# Talking through a minibinder for LAMTOR2-B, substitution by substitution

Our target is the Ragulator complex protein LAMTOR2-B from Phlebobranchia.

Target sequence: MLNPHDLTEILGQANTGGIQSTLLVNSHGALVAFSGFGDSAVRTKATISSNIWAAYEHTKHNALQEDALQCVLMACETGHVAIQRAGSSGLLLCMFADKTVGLGILKAKIECMSKFLNGPLNNITVS

Starting binder: MKRRTIGLELTIGGNPVEIYLEIDEDSDDEDEDEEEGEERRKLLKIALKFIVSLILQNFKVIV

This is the structural model for those sequences.
Amino acid sequence: MLNPHDLTEILGQANTGGIQSTLLVNSHGALVAFSGFGDSAVRTKATISSNIWAAYEHTKHNALQEDALQCVLMACETGHVAIQRAGSSGLLLCMFADKTVGLGILKAKIECMSKFLNGPLNNITVS
Amino acid sequence: MKRRTIGLELTIGGNPVEIYLEIDEDSDDEDEDEEEGEERRKLLKIALKFIVSLILQNFKVIV
Repeated sequence: MLNPHDLTEILGQANTGGIQSTLLVNSHGALVAFSGFGDSAVRTKATISSNIWAAYEHTKHNALQEDALQCVLMACETGHVAIQRAGSSGLLLCMFADKTVGLGILKAKIECMSKFLNGPLNNITVS
Repeated sequence: MKRRTIGLELTIGGNPVEIYLEIDEDSDDEDEDEEEGEERRKLLKIALKFIVSLILQNFKVIV
């Protein structure tokens, strides 16, 4: 059985090298779990990440496209961001890193974490 | 299944932002015209640049 403390520990395994924060966000933009140091903007990061993901889904619907979004990578002035589905759970996994982490490495790490979470998140049952 | 990347190049507050969206195309749509599909992807990219720019301009703190 997976609890919030176990999720935080799993997410923390990604916070190595230049990866500073790892978030798990639901489809409404609410923070489900978080691991990182002293980040007072974590809820804003969750909202931005979910809004970007939703922008694709909304625009896809309006353009009648049926392509499935798998990953978003962003290179910004102060850092790099990856957003991906957390396994088959319907949640979003988000990683925030400094610029020392290349987008290719960041993509590989978020894909690895996503696959690792697939089992644990599918075992979450509603009591 | 085919993997495709959509690249967006934005300027937010005078700073360059590059966004790469990786999508999986389902190959079960056998009737899609190649020209029609390319036009839809072009329109999708234009709309995404606009919407994502608005999001990032309103939430500059993400970076």

Everything here, from the structures to the verdicts on whether a change helps, hurts or leaves binding alone, is computed, not measured.

## L21→Q + E25→S + F59→W

This first mutant is far less likely to bind than the starting design, by the model, so the template stays as it is. In the template, L21 sits on the binder's second strand against the target's Y56, L69 and V72. E25, on the same strand, lies close to the target's D67, acid beside acid. F59, on the helix, rests on T44 and I48. With all three changed, the model no longer settles on a dependable placement, so there are no new contacts to read. One plausible reason is that Q21 puts a polar group where an oily one was, but the three changes can't be separated.

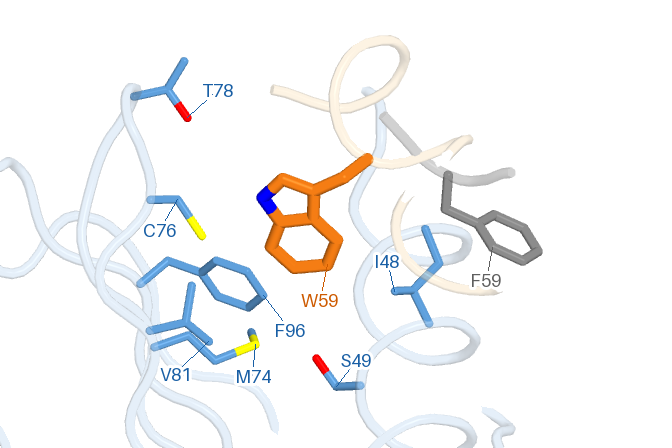
Close-up of F59→W, with the old side chain in gray, the new one in orange and target residues including I48, M74 and C76 in blue. The close-ups each come from a single predicted structure, whose polar contacts are dashed; only those that persist from model to model count as bonds in the text.

## L44→F + L56→G + F59→L

All three positions are on the binder's helix, and together the changes are predicted to impair binding. The template is kept. F44 actually reaches more of the target than L44 did, adding Y56 and K60 to T59. L59 trades T44 and I48 for M74 and C76. G56, though, has no side chain, and the contact L56 made with M74 disappears. That loss may outweigh the gain at 44, although the mutant can't prove it.

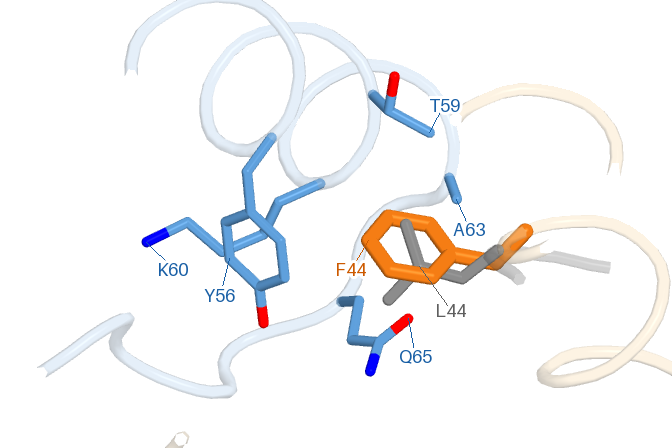
Close-up of L44→F beside the target's Y56, T59, K60, A63 and Q65.

## D26→P + L56→F

Here the modelled interaction gets stronger, and both substitutions go into the template. D26 lies in the loop after the second strand and has no lasting contact with the target; P26 now rests against the target's E66. On the helix, L56 touches only M74, while F56 reaches I48, I52 and M74. A larger aromatic side chain probably covers more of this oily surface. Still, the two changes arrive together, so neither can claim the gain alone.

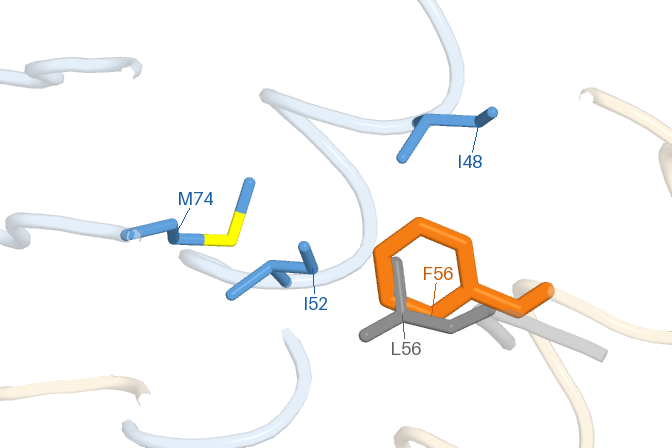
Close-up of L56→F beside the target's I48, I52 and M74.

## E22→Q + R40→Y + I55→T

This mutant is predicted to weaken binding, and the template doesn't change. What's interesting is that Y40 looks busy: it meets T59, K60, A63 and Q65 and hydrogen-bonds to D67, where R40 made only faint contact. Elsewhere there are losses. T55 keeps I48 but gives up N51 and I52. On the second strand, E22 forms a salt bridge with the target's K107, and Q22 has only a hydrogen bond to offer in its place. Losing that charge pair is a likely cost, though the blame may be shared.

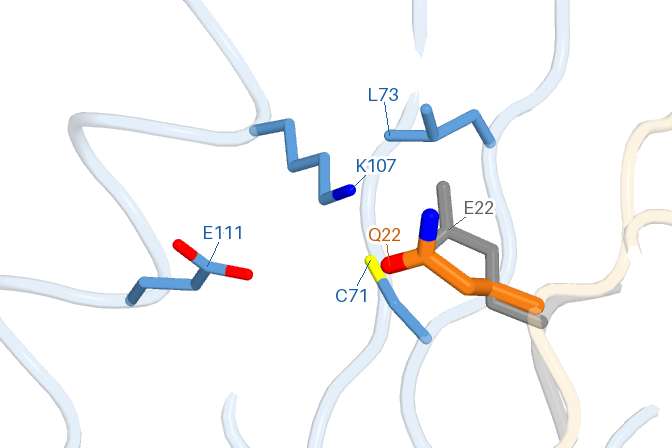
Close-up of E22→Q beside the target's C71, L73, K107 and E111.

## E22→D + D24→E + I51→A

Now the model predicts improved binding, and all three substitutions are carried forward. D22 keeps both the salt bridge to K107 and the strand pairing with Q70 and C71. E24 keeps its backbone pairing with A68 and its contact with Q70. On the helix, A51 only grazes A55, which I51 had touched more firmly. So the acid at 22 can be shortened while its charge pair survives, which may be why this change is tolerated. The contacts don't say which of the three brings the gain.

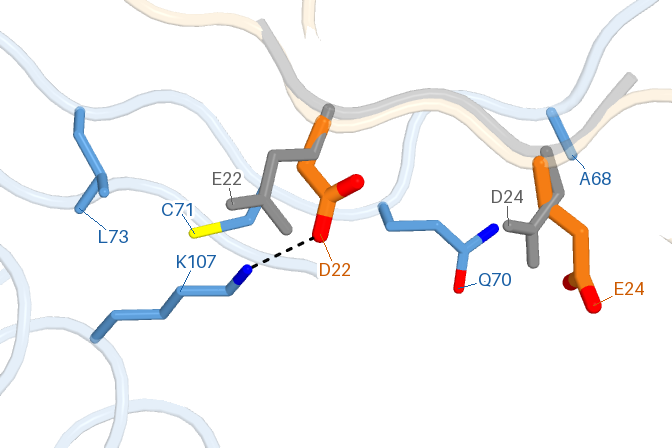
Close-up of E22→D and D24→E beside the target's A68, Q70, C71, L73 and K107.

## I23→L + F59→W

By the model, this mutant is far less likely to bind, and we return to the template. L23, on the second strand, touches the same target residues as I23: Y56, D67 and L69. W59 holds on to I48 but loses T47. Around them, I6 lets go of Y56 and R40 loses its hydrogen bond to Q65. Leucine and isoleucine are equally oily but differently shaped, so shape may matter at 23. The listed contacts alone don't account for so large a drop.

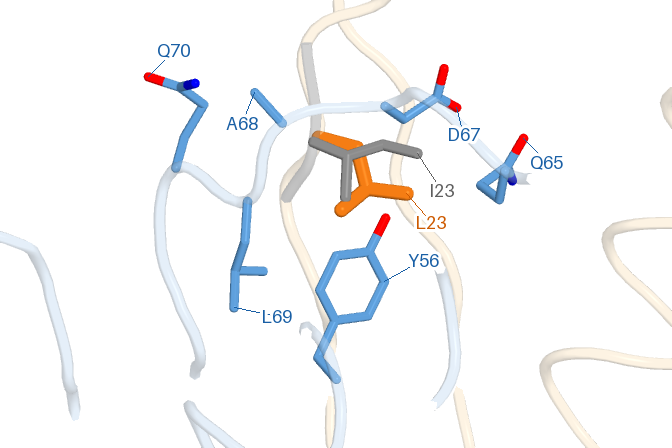
Close-up of I23→L beside the target's Y56, Q65, D67, A68, L69 and Q70.

## E18→T + I55→L

Binding is predicted to be strongly impaired, so neither substitution is kept. Yet the direct contacts barely move. T18, on the second strand, keeps its backbone pairing with A75, and L55, on the helix, still meets N51 and I52. The visible losses are elsewhere: I6 leaves Y56, and L44 leaves K60 and A63. Nothing at the two changed positions explains the result.

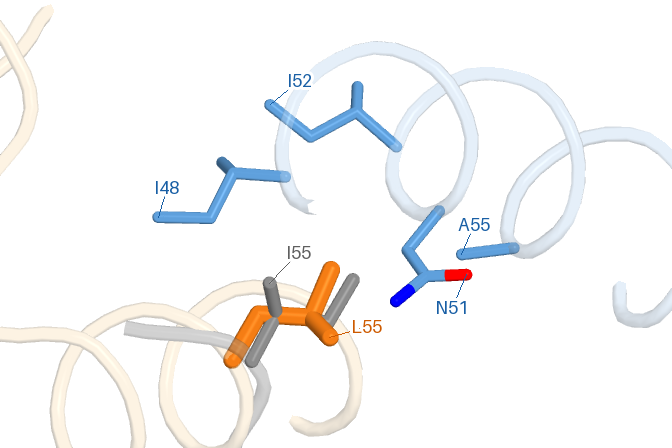
Close-up of I55→L beside the target's I48, N51, I52 and A55.

## I23→Q + A47→S + A51→P

The modelled interaction gets much weaker, and the template stands. I23 had been resting on Y56, D67 and L69, while A47 and A51, both on the helix, only grazed T59 and A55. The mutant has no placement the model trusts, so its contacts can't be compared. Proline tends to disrupt a helix, and P51 sits within one, which may be part of the trouble. A polar Q23 in an oily spot could add to it.

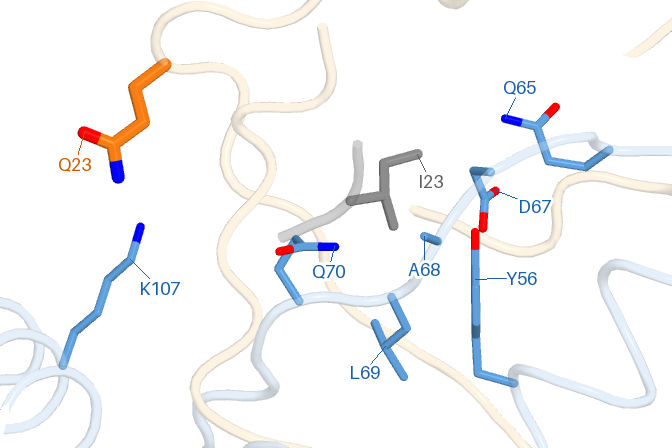
Close-up of I23→Q, with the mutant laid onto the earlier design's pose, beside target residues including Y56, D67, L69 and K107.

## I23→K + R40→Y

This pair is predicted to weaken binding, and it is set aside. K23 forms a salt bridge with D67 but abandons Y56 and L69. Y40 spreads over T59, K60, A63 and Q65, yet the hydrogen bond R40 made to Q65 is gone. My reading is that one new charge pair doesn't repay the oily contact lost at 23. Since 40 changes too, that stays an inference.

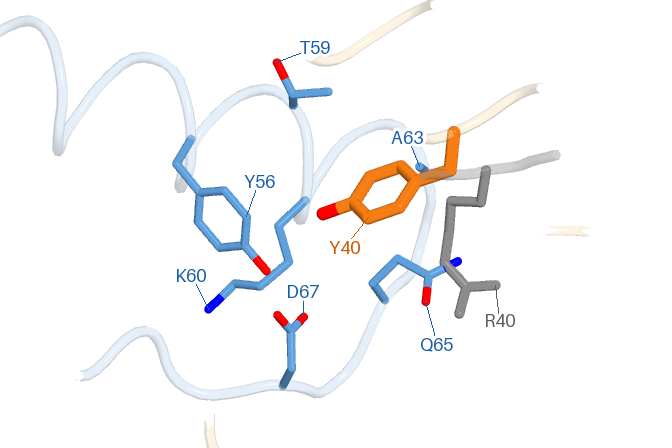
Close-up of R40→Y, with the old binder laid onto the new pose, beside the target's Y56, T59, K60, A63, Q65 and D67.

## L21→A + E24→H + R41→K + F59→V

The model makes this mutant far less likely to bind, and the template is unchanged. Before the changes, L21 covers Y56, L69 and V72, E24 pairs with A68 and touches Q70, R41 only brushes Q65, and F59 rests on T47 and I48. Afterwards, no reliable arrangement emerges. A21 and V59 are both smaller than what they replace, so lost oily surface is a reasonable suspect, but four changes at once leave the cause open.

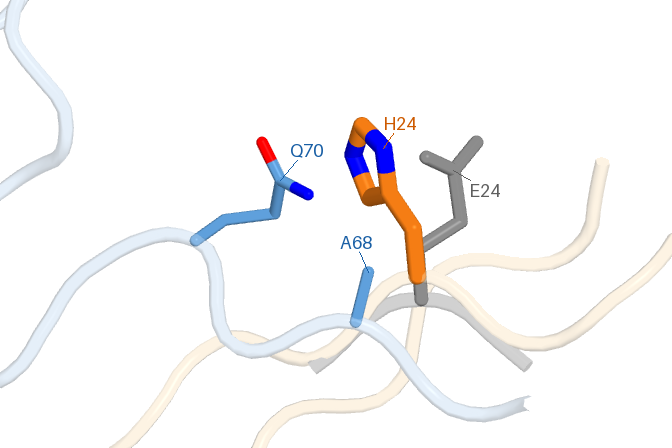
Close-up of E24→H beside the target's A68 and Q70.

## E18→T + D29→I + L54→A + I62→E

This mutant is predicted to improve binding, and all four substitutions join the template. T18 keeps the backbone pairing with A75. I29, in a loop, and A54, on the helix, have no lasting contact with the target, just like the residues they replace. E62, near the binder's end, only grazes T78, as I62 did. The contacts therefore don't explain the gain. Notice that T18 also appeared beside L55 in a much weaker mutant, so its setting, or its partner, matters.

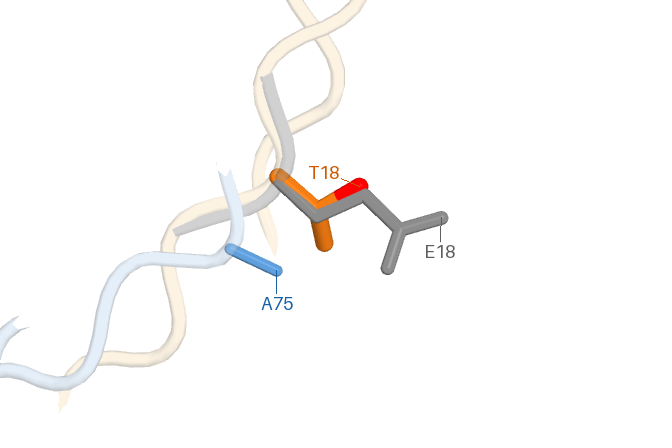
Close-up of E18→T beside the target's A75.

## I55→L + F59→W

Binding is predicted to be strongly weakened, and the template holds. Both residues are on the helix, facing the target's own helix. L55 keeps N51 and I52 but loses I48. W59 loses its footing altogether, where F59 had met T47 and I48. The bulkier tryptophan may simply not fit, though L55 could be contributing just as much.

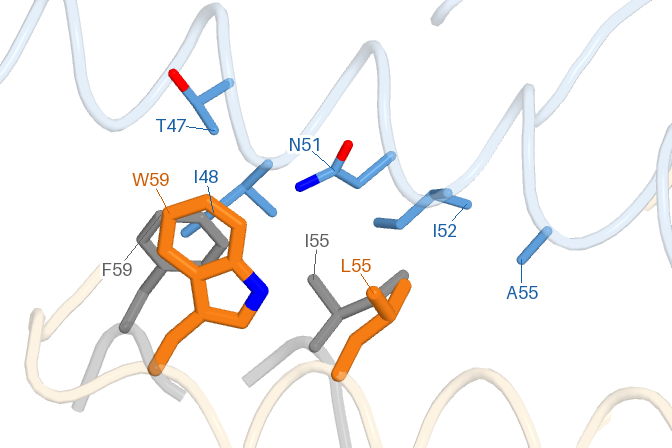
Close-up of I55→L and F59→W beside the target's T47, I48, N51, I52 and A55.

## E24→W + R40→K + L44→F + F59→M

Once more the modelled interaction is far weaker, and nothing is carried forward. W24 keeps E24's contacts, and M59 keeps F59's. F44 swaps Q65 for L64. The clearest change is at 40: R40 hydrogen-bonds to Q65, while K40 only brushes L64. Lysine preserves the positive charge, so charge alone may not be what counts there. The other three substitutions keep that tentative.

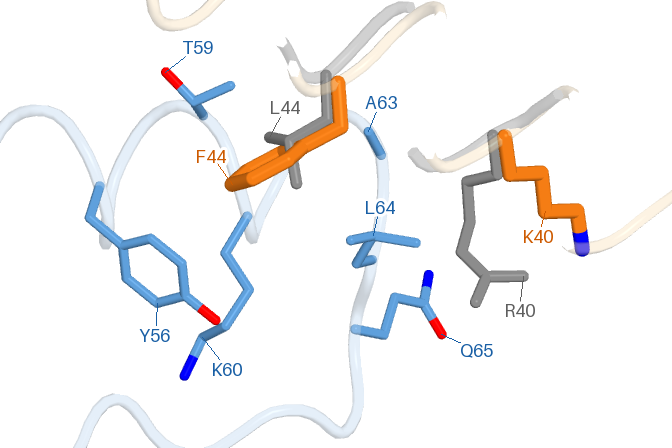
Close-up of L44→F and R40→K beside the target's Y56, T59, K60, A63, L64 and Q65.

## T18→Y + D22→E + I23→K + R40→L

The model rates this mutant far less likely to bind, and the template remains. The whole binder shifts on the target, which blurs any residue-by-residue account. Y18 gains contact with A75, and E22 retains the salt bridge to K107. K23 again pairs with D67 while losing Y56 and L69, and L40 gives up the hydrogen bond to Q65. Swapping an oily residue for a charged one at 23 is a likely cost, but not an isolated one.

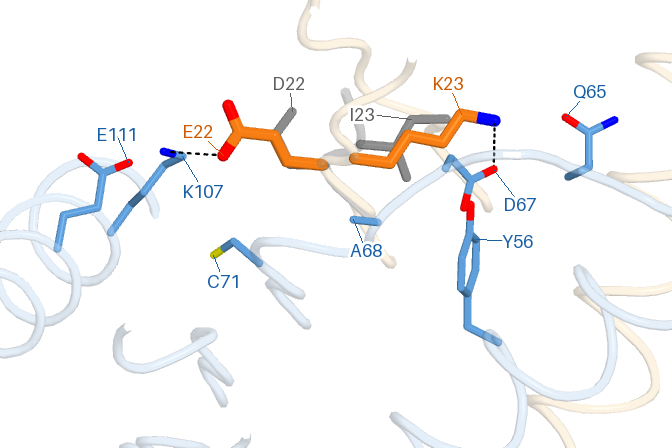
Close-up of D22→E and I23→K beside target residues including Y56, D67, K107 and E111.

## N15→E + I23→L

Predicted binding is badly impaired, and both changes are dropped. N15 opens the second strand beside the target's E77, and E15 places a second negative charge there. Repulsion between the two is a fair inference. L23 keeps all of I23's direct contacts, yet I6 loses Y56, and both E25 and R40 lose their hydrogen bonds to Q65.

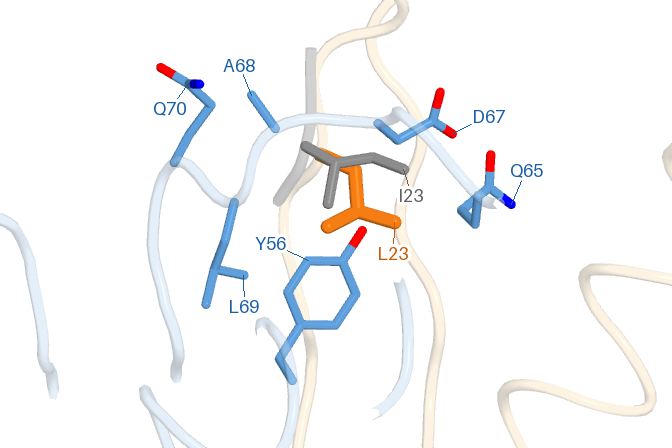
Close-up of I23→L beside the target's Y56, Q65, D67, A68, L69 and Q70.

## V17→T + E25→D + R40→A + I55→L

This mutant is predicted to bind far more weakly, so the template stays. In it, V17 touches C76, E25 and R40 both hydrogen-bond to Q65, and I55 meets I48, N51 and I52. The model finds no dependable pose once all four change. A40 has no side chain long or polar enough to replace arginine's hydrogen bond, which may contribute, but the individual costs are hidden.

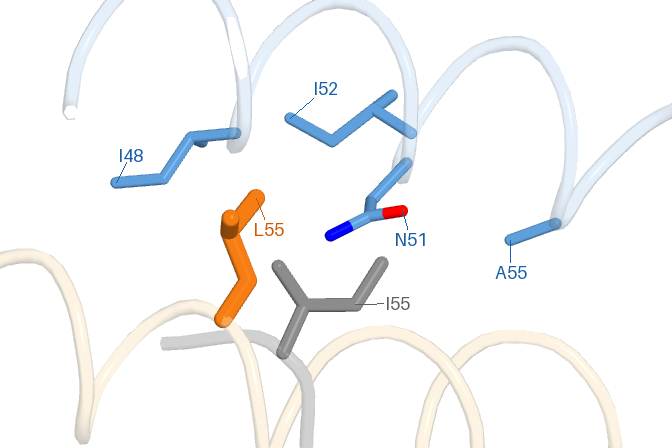
Close-up of I55→L, with the mutant laid onto the earlier design's pose, beside the target's I48, N51, I52 and A55.

## M1→S + L43→V + F59→W

Binding is predicted to weaken here, and the template is retained. Neither M1 nor L43 has a lasting target contact, before or after. W59 keeps I48 but loses T47, and I6 and L21 both lose Y56. That makes the larger W59 a natural suspect, although V43 could still affect the helix itself.

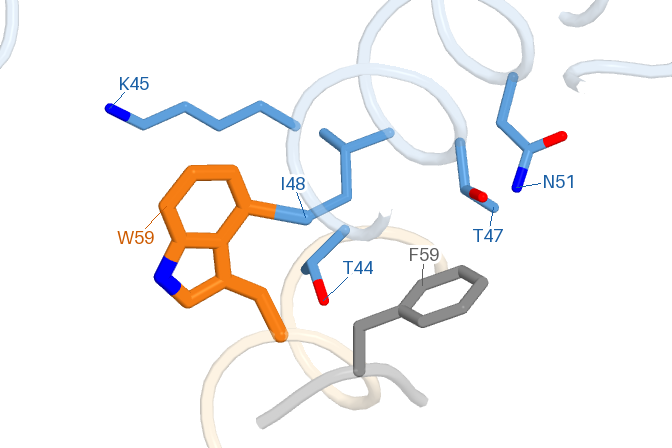
Close-up of F59→W beside the target's T44, K45, T47, I48 and N51.

## The design we end with

The overall best is the template formed when T18, I29, A54 and E62 joined P26, F56, D22, E24 and A51. It is predicted to bind far more strongly than the starting design.

Final binder: MKRRTIGLELTIGGNPVTIYLDIEEPSDIEDEDEEEGEERRKLLKIALKFAVSAIFQNFKVEV

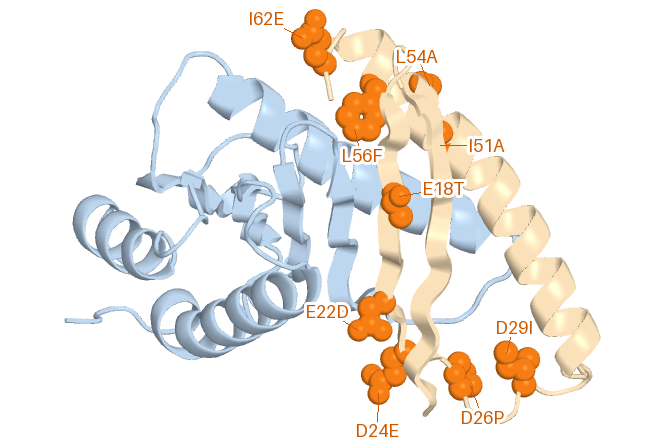
The whole final complex, with the target in pale blue, the binder in pale orange and the side chains that differ from the start as orange spheres.

## What this target wants from a binder

The predictions favor a strand that pairs with the target's edge from A68 to A75, and a helix that lays oily side chains over the target's helices.

On the strand, keep L21 and I23 oily. Glutamine or alanine at 21, and leucine, glutamine or lysine at 23, appear only in weaker mutants, always with company. At 22, keep an acid facing K107; aspartate is in the best design. Near E77, avoid adding negative charge at 15. Threonine at 18 is acceptable in the best design.

On the helix, the predictions favor phenylalanine at both 56 and 59. At 59, tryptophan, leucine, valine and methionine all turn up in weaker mutants, never alone. Isoleucine looks preferable at 55, leucine at 44, and arginine at 40, where its hydrogen bond to Q65 is the feature to protect. Extra contacts from tyrosine at 40 or phenylalanine at 44 never came with a predicted gain.

So avoid polar groups in the oily patches and proline within the helix, and don't judge a substitution by its contact list alone. Most of these changes were made together, so each preference is a lead to test singly.